The target was a YbgC/YbaW family acyl-CoA thioester hydrolase from Actinomycetes: MNMFFRLALFMLRVRFKSRLSIWDTSHASFRVNLADLDVQRHMNNGRYLSLMDLGRMDLLLRSGFWKRVTEQGWYPVVAGQTITYRRSLTLGQKFDLASRVIGHDERWIYMEQIFRVDGTVYADAIVRARFLRTEGGSVDIDDVLALTGPAPEGLELPAWVADWNREASAHSRAL

The starting design was a 74-residue minibinder: MSREEEKEENLEILLAAMKVIYEEIKKAENSGNKEKAAEKKEHLSVMLHFFSEQFQREFGGVTPEELREMVESL

Modelled complex:
Amino acid sequence: MNMFFRLALFMLRVRFKSRLSIWDTSHASFRVNLADLDVQRHMNNGRYLSLMDLGRMDLLLRSGFWKRVTEQGWYPVVAGQTITYRRSLTLGQKFDLASRVIGHDERWIYMEQIFRVDGTVYADAIVRARFLRTEGGSVDIDDVLALTGPAPEGLELPAWVADWNREASAHSRAL
Amino acid sequence: MSREEEKEENLEILLAAMKVIYEEIKKAENSGNKEKAAEKKEHLSVMLHFFSEQFQREFGGVTPEELREMVESL
């Protein structure tokens, strides 16, 4: 199945899925097809990123958050992401992509996305994102939180994610 | 199939999906259901931005505004 055809069908099917809070974990199911494979017959790394985009959009739409941000003149951007591949996805496998907000810092929102087959983790990722204004400039994290409401009690950004962001940012500034 | 033909076919797929939602908007407006119309307009807005981003990644630029114009002209 062509990835754009999958994309189109996914977005049409979202109409029939239940509503979520922005703080819920969304679940999207997919099956590996021939078009997803690389020459080694494993799912192409770029395909993971495309599917991750779908998982995040599923959450944003079903939570009503997309409406709230577009009314403000905001749009989301991914500023960085890391993915770890633990097991290869292969032809015909049905998998779940779970997406959730895991925290924020003074600049960024962090989302965790996990690929599972029958409960076993096959890949896991962290996405670092923020909102930009259509008229220019970035949206302050406090303004984003004003729209989401407060994070659930006890939600803290994992230390390793904060370390990753700090180290990657320092390296980029040194280039 | 040429790269240009592939680009055109994939654009048509995305436009066809957005047209489904566009027609649902028109039906809701024609029946006076403003709440349903607003919900479907939100959905179309998501599709316009997301499809534009995915299409740019593979084939180069098309903006959400260009996609909207194409859908409206169908």

The site was mostly helical and hydrophobic. Target F4, F5, L7, A8, M11 and L12 formed one stretch, and L54, M57, L61 and W66 another, with charge supplied by R15, D53 and K67. The binder's first helix lay along the first stretch, while its second helix reached both.

All the gains and losses in binding below, like the structures behind them, came from computation rather than experiment. Each variant was made from the best design so far, the incumbent, and compared with it. Swaps always refer to binder residues.

With A17->V/E24->K/E58->K, predicted affinity was far lower. Binder A17 had sat against target A8 and L12, E24 had formed a salt bridge with target R15, and E58 had rested on target F4. The binder shifted, and none of the replacements held a steady contact. Crowding by valine or repulsion between lysine and arginine could have contributed.

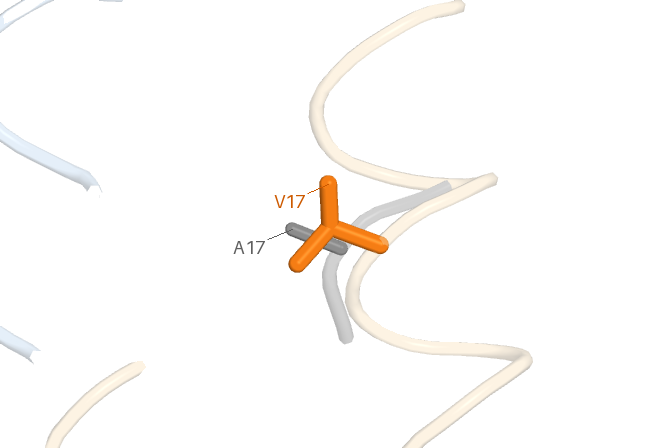
A17->V, with the old binder laid onto the new pose, the old side chain gray and the new one orange; target residues, blue in close-ups, were too distant to draw. These views use one predicted model apiece and draw its polar contacts as dashes; a bond that most other predictions lack is treated as absent in the text.

K40->R improved the modelled interface and became the incumbent. Lysine at this second-helix position had put a positive charge near target R15. Arginine kept that charge but also lay against R15, as binder E24 now did too. The flat ends of two arginines can stack despite their like charges, especially beside a carboxylate, which may explain the gain.

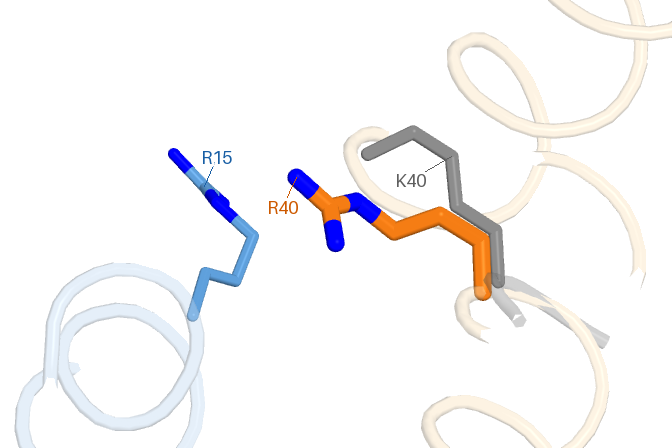
K40->R beside target R15.

Predicted affinity was lower for E39->N/F50->A/F59->V. Binder F50 had spanned target L7, M11, D53, L54 and M57, whereas alanine only grazed L7 and M57. Position 39 still brushed target R19, and position 59 still met target F4. The missing ring was the likeliest cause, although that swap was not tested alone.

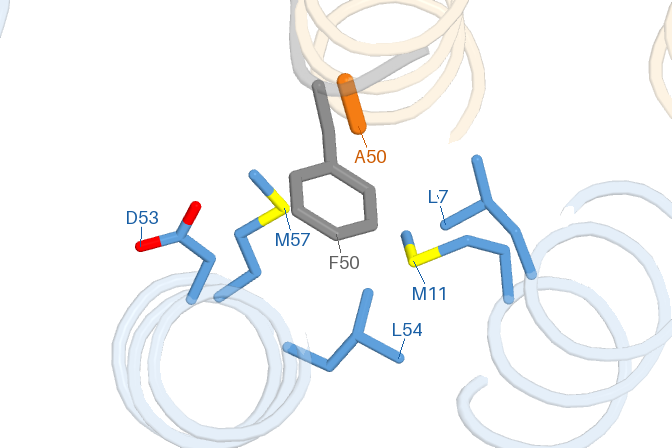
F50->A among target L7, M11, D53, L54 and M57.

The modelled interface deteriorated sharply with M47->I/F50->I/Q54->L, and the binder could no longer be placed reliably. In the incumbent, M47 and F50 had both touched target M11, while Q54 had hydrogen-bonded to target D53. Leucine's side chain cannot make that bond, and isoleucines, which branch close to the backbone, may have fitted this helix poorly.

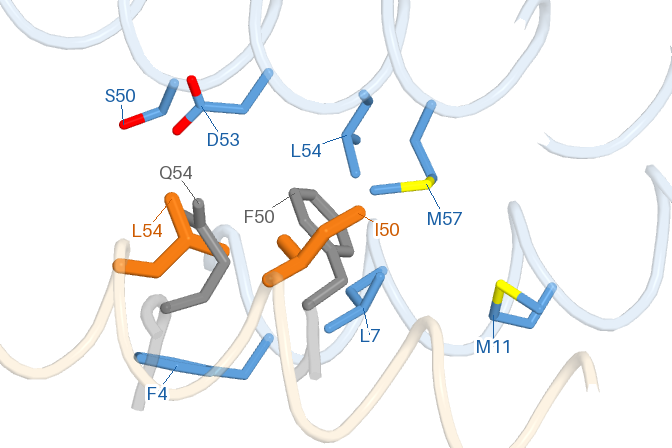
F50->I and Q54->L with target F4, L7, M11, S50, D53, L54 and M57.

A17->L/V20->I/E42->D left predicted affinity much lower and the pose uncertain. Binder A17 and V20 had shared target L12, and E42 had reached target L61 and hydrogen-bonded to the backbone of target K67. Leucine may have been too large for alanine's place, or aspartate too short for glutamate's.

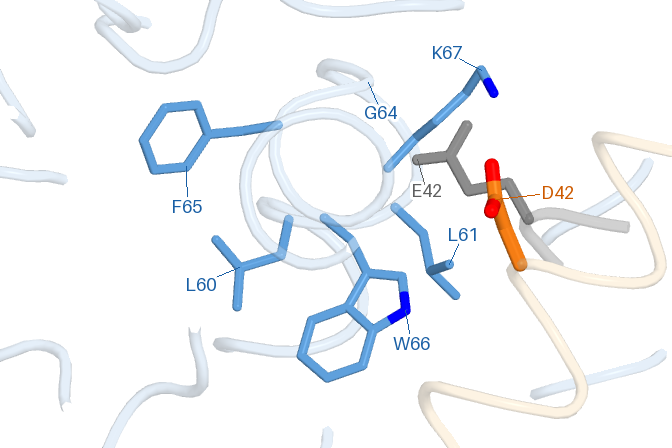
E42->D near target L61, W66 and K67.

For E24->D/E42->R/F50->Y, the modelled interface deteriorated severely, leaving no dependable pose to inspect. The swaps shortened the salt-bridge partner of target R15, put a positive charge where the binder had met target K67, and added a hydroxyl to a ring in mostly hydrophobic surroundings. Any of these could have been costly.

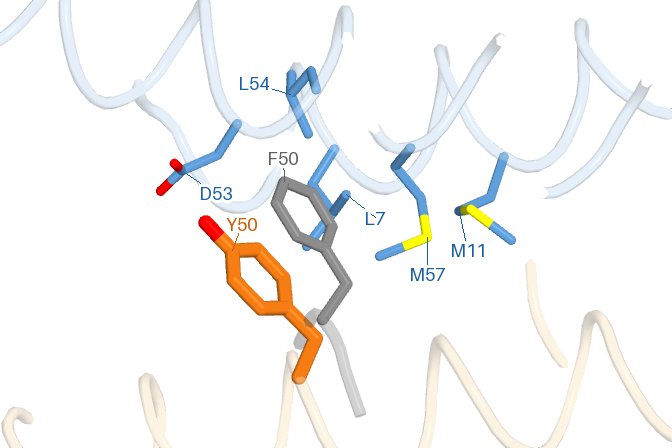
F50->Y with target L7, M11, D53, L54 and M57.

E6->M/H49->F/F50->L gave higher predicted affinity, and all three swaps were carried forward. Binder H49 had touched only target W66, but phenylalanine also reached M57, Y75 and P76, a patch well suited to a nonpolar ring. Next door, leucine kept the old F50 contacts with target L7, M11, L54 and M57 while giving up the charged D53. Position 6 had no lasting contact before or after. The wider reach at 49 was a plausible source of the gain, but no variant isolated it.

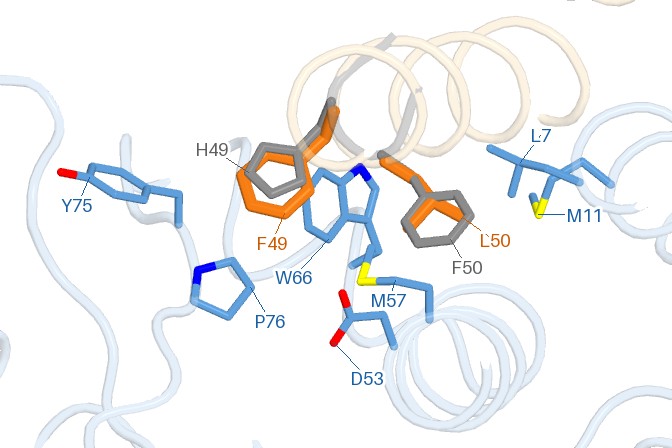
H49->F and F50->L with target L7, M11, D53, M57, W66, Y75 and P76.

After R40->P/V46->T/F59->L, the modelled interface deteriorated badly. Proline lost the contact with target R15, and binder I21 came away from target L12 and R15. Threonine hydrogen-bonded to target W66 but brought a polar group among target M11, M57 and L61, while leucine stayed on target F4. Proline lacks the backbone hydrogen that helices rely on, so it may have distorted the second helix.

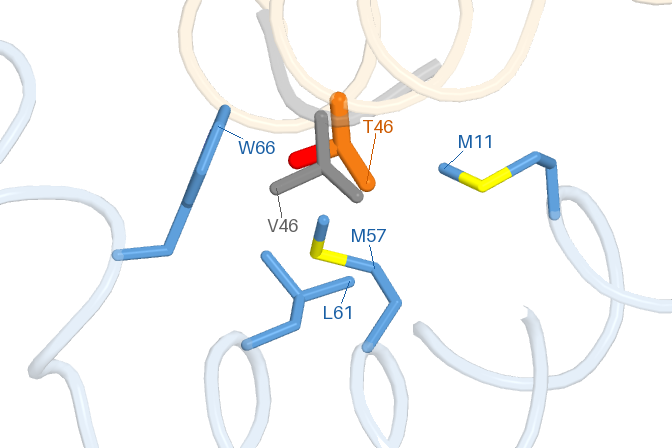
V46->T among target M11, M57, L61 and W66.

Predicted affinity was far lower with E24->Y/R40->M/F55->V, for which no trustworthy pose emerged. Binder E24 and R40 had both leaned on target R15, and F55 on target F4. Removing the salt bridge to R15 while shrinking an aromatic partner of F4 may have loosened both ends of the interface.

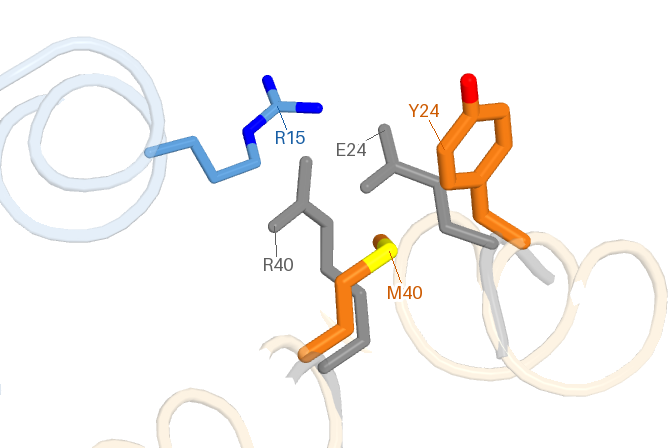
E24->Y and R40->M near target R15, with the variant laid onto the earlier design's pose.

E42->T left predicted affinity about the same, so the incumbent stayed. Threonine still touched target K67, but lost glutamate's hydrogen bond to that residue's backbone and its contact with target L61. Those interactions apparently added little, a reminder that a hydrogen bond need not be worth much when water can take its place.

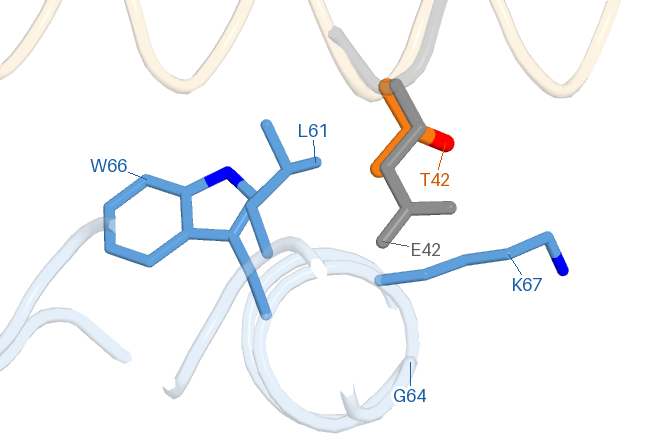
E42->T near target L61, G64, W66 and K67.

With I13->W/E24->Q/R40->Y, the modelled interface deteriorated greatly. Binder I13 had rested on target F5, and E24 and R40 on target R15, but none of their replacements found a steady partner. Binder A17 and V20 also lost their contacts, suggesting that the first helix had peeled away. A new salt bridge from binder E39 to target R15 did not compensate.

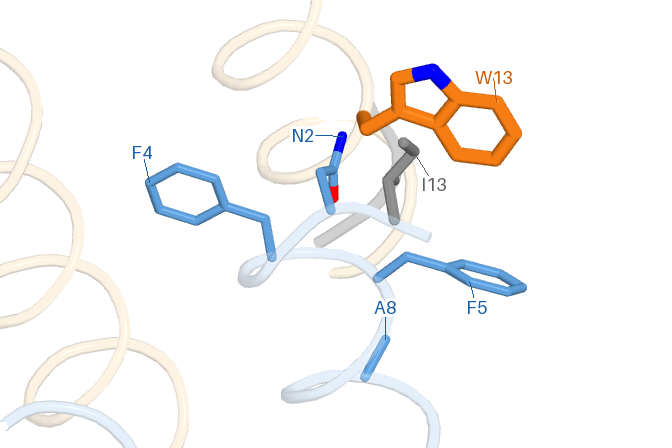
I13->W with target N2, F4, F5 and A8.

The modelled interface was essentially unchanged by E9->F, which was not kept. Glutamate at this first-helix position had no regular contact, and phenylalanine only skimmed target N2. A hydrophobic ring probably had little to offer with so little surface to cover.

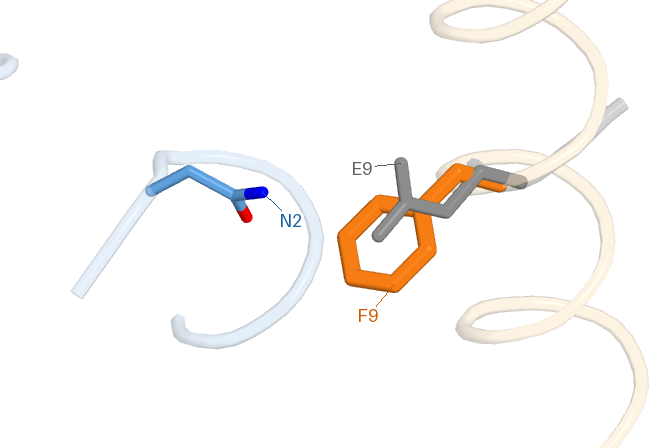
E9->F beside target N2.

F55->H made predicted affinity much lower. Phenylalanine had lain against target F4, and the smaller, more polar histidine did not hold that contact. The effects spread: binder I21 lost target L12 and R15, and binder H43 lost its hydrogen bond to the backbone of target M11, although new contacts formed elsewhere. This single swap suggested that a nonpolar ring at 55 helped seat the whole binder.

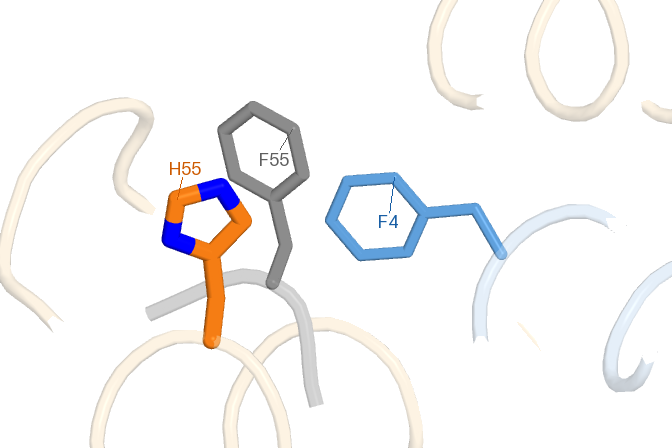
F55->H beside target F4.

The modelled interface deteriorated steeply under I13->M/I21->E/E42->Q. Methionine touched target F4 as well as F5, and glutamine kept only a contact with target K67, much as threonine had. Glutamate at 21 traded isoleucine's packing against target L12 and R15 for a salt bridge to R15, and binder A17 and V20 left L12 too. The new charge pair seemed a poor exchange for that hydrophobic cover.

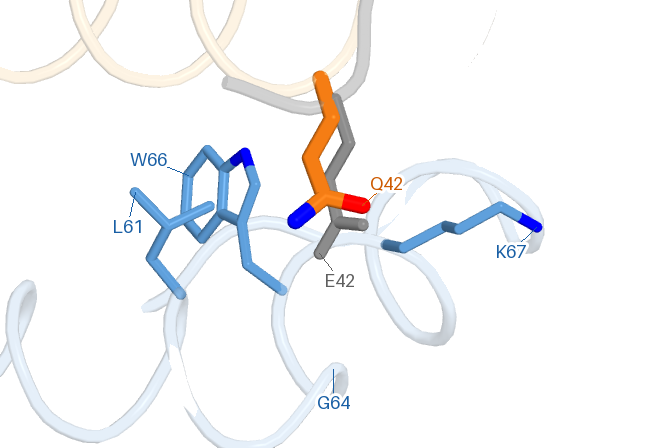
E42->Q near target L61, G64, W66 and K67.

I21->W/M47->V/E58->I brought far lower predicted affinity, and the binder's placement became unreliable. Binder I21 had fitted against target L12 and R15, M47 against target M11, and E58 against target F4. Tryptophan may have been too bulky or valine too short, but this variant could not separate the effects.

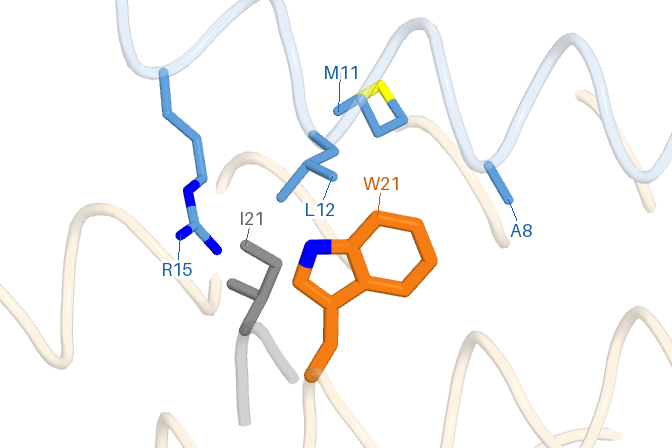
I21->W with target A8, M11, L12 and R15.

With H43->T/E53->Q/Q54->H, the modelled interface improved, giving a new incumbent. Histidine at 54 kept glutamine's contact with target L7 and its hydrogen bond to target D53. It lost a bond to the backbone of target S50 but settled against both S50 and D53. Binder Q53 lightly touched target D53, where glutamate had made no steady contact, and removing a negative charge there may have eased repulsion.

Threonine at 43, meanwhile, gave up histidine's hydrogen bond to the backbone of target M11 and kept only glancing contacts with target M11, R15 and L61. The changes around target D53 may have outweighed that loss, but the credit belonged to the three swaps together.

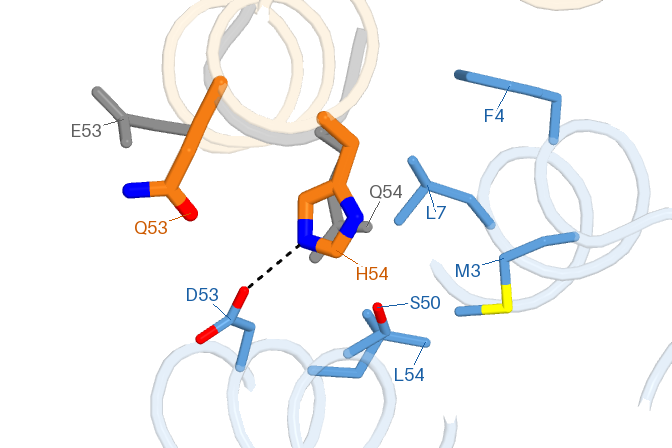
Q54->H and E53->Q with target M3, F4, L7, S50, D53 and L54.

Predicted affinity was much lower after M47->V. Valine still touched target M11, as methionine had, but its neighbours rearranged. Binder V46 and L50 lost M11 and binder F51 lost target L7, while first-helix residues moved onto both. Methionine's long, flexible side chain may have let the second helix sit in a way that short, branched valine could not.

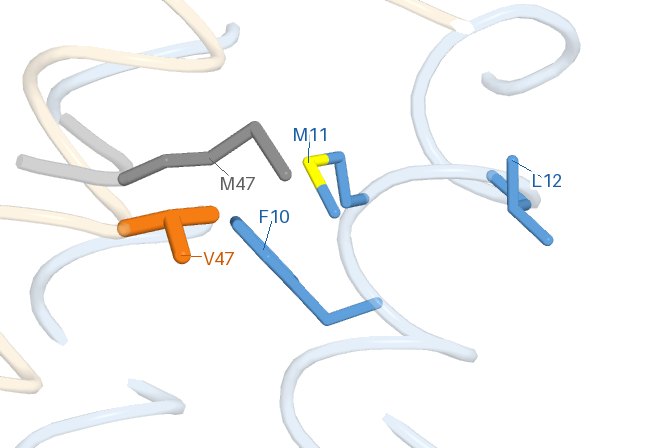
M47->V with target F10, M11 and L12.

The best design overall carried E6->M/K40->R/H43->T/H49->F/F50->L/E53->Q/Q54->H. Its modelled interface was confidently placed and greatly improved over the start. Its sequence was: MSREEMKEENLEILLAAMKVIYEEIKKAENSGNKEKAAERKETLSVMLFLFSQHFQREFGGVTPEELREMVESL

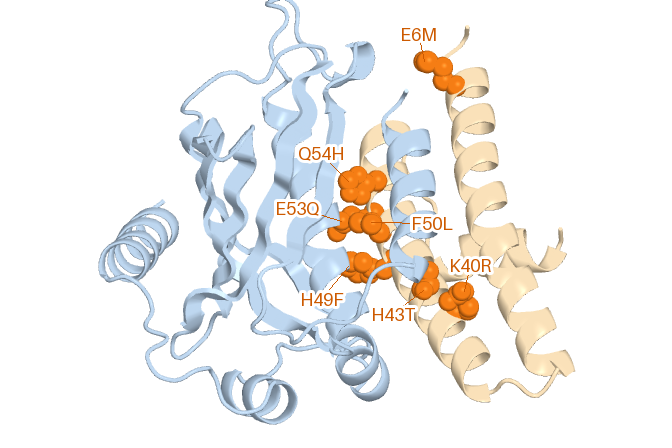
The final complex, with the target pale blue, the binder pale orange and side chains that differ from the start as orange spheres.

Against this target, the predictions favored a broad hydrophobic face on the binder's second helix. Binder V46, M47, L50 and F51 surrounded target M11, F49 extended onto target W66, Y75 and P76, and F55 covered target F4. The cleanest evidence came from single swaps, which favored methionine over valine at 47, phenylalanine over histidine at 55, and arginine over lysine at 40. Position 50 accommodated leucine or phenylalanine.

On the first helix, the favored designs kept a small A17 and aliphatic I13, V20 and I21 against target F5, A8 and L12. Polar partners met the target's charges: binder E24 and R40 at target R15, and binder H54 and R57 at target D53. Positions 9 and 42 each tolerated a swap without benefit.

The predictions disfavored variants that enlarged position 17, put tryptophan at 13 or 21, charged position 21, replaced E24, cut position 50 down to alanine or put proline in the second helix. Those changes all came in combinations, so each was a tentative warning. Variants that gained a salt bridge or hydrogen bond while losing hydrophobic contact with target L12 consistently had much lower predicted affinity.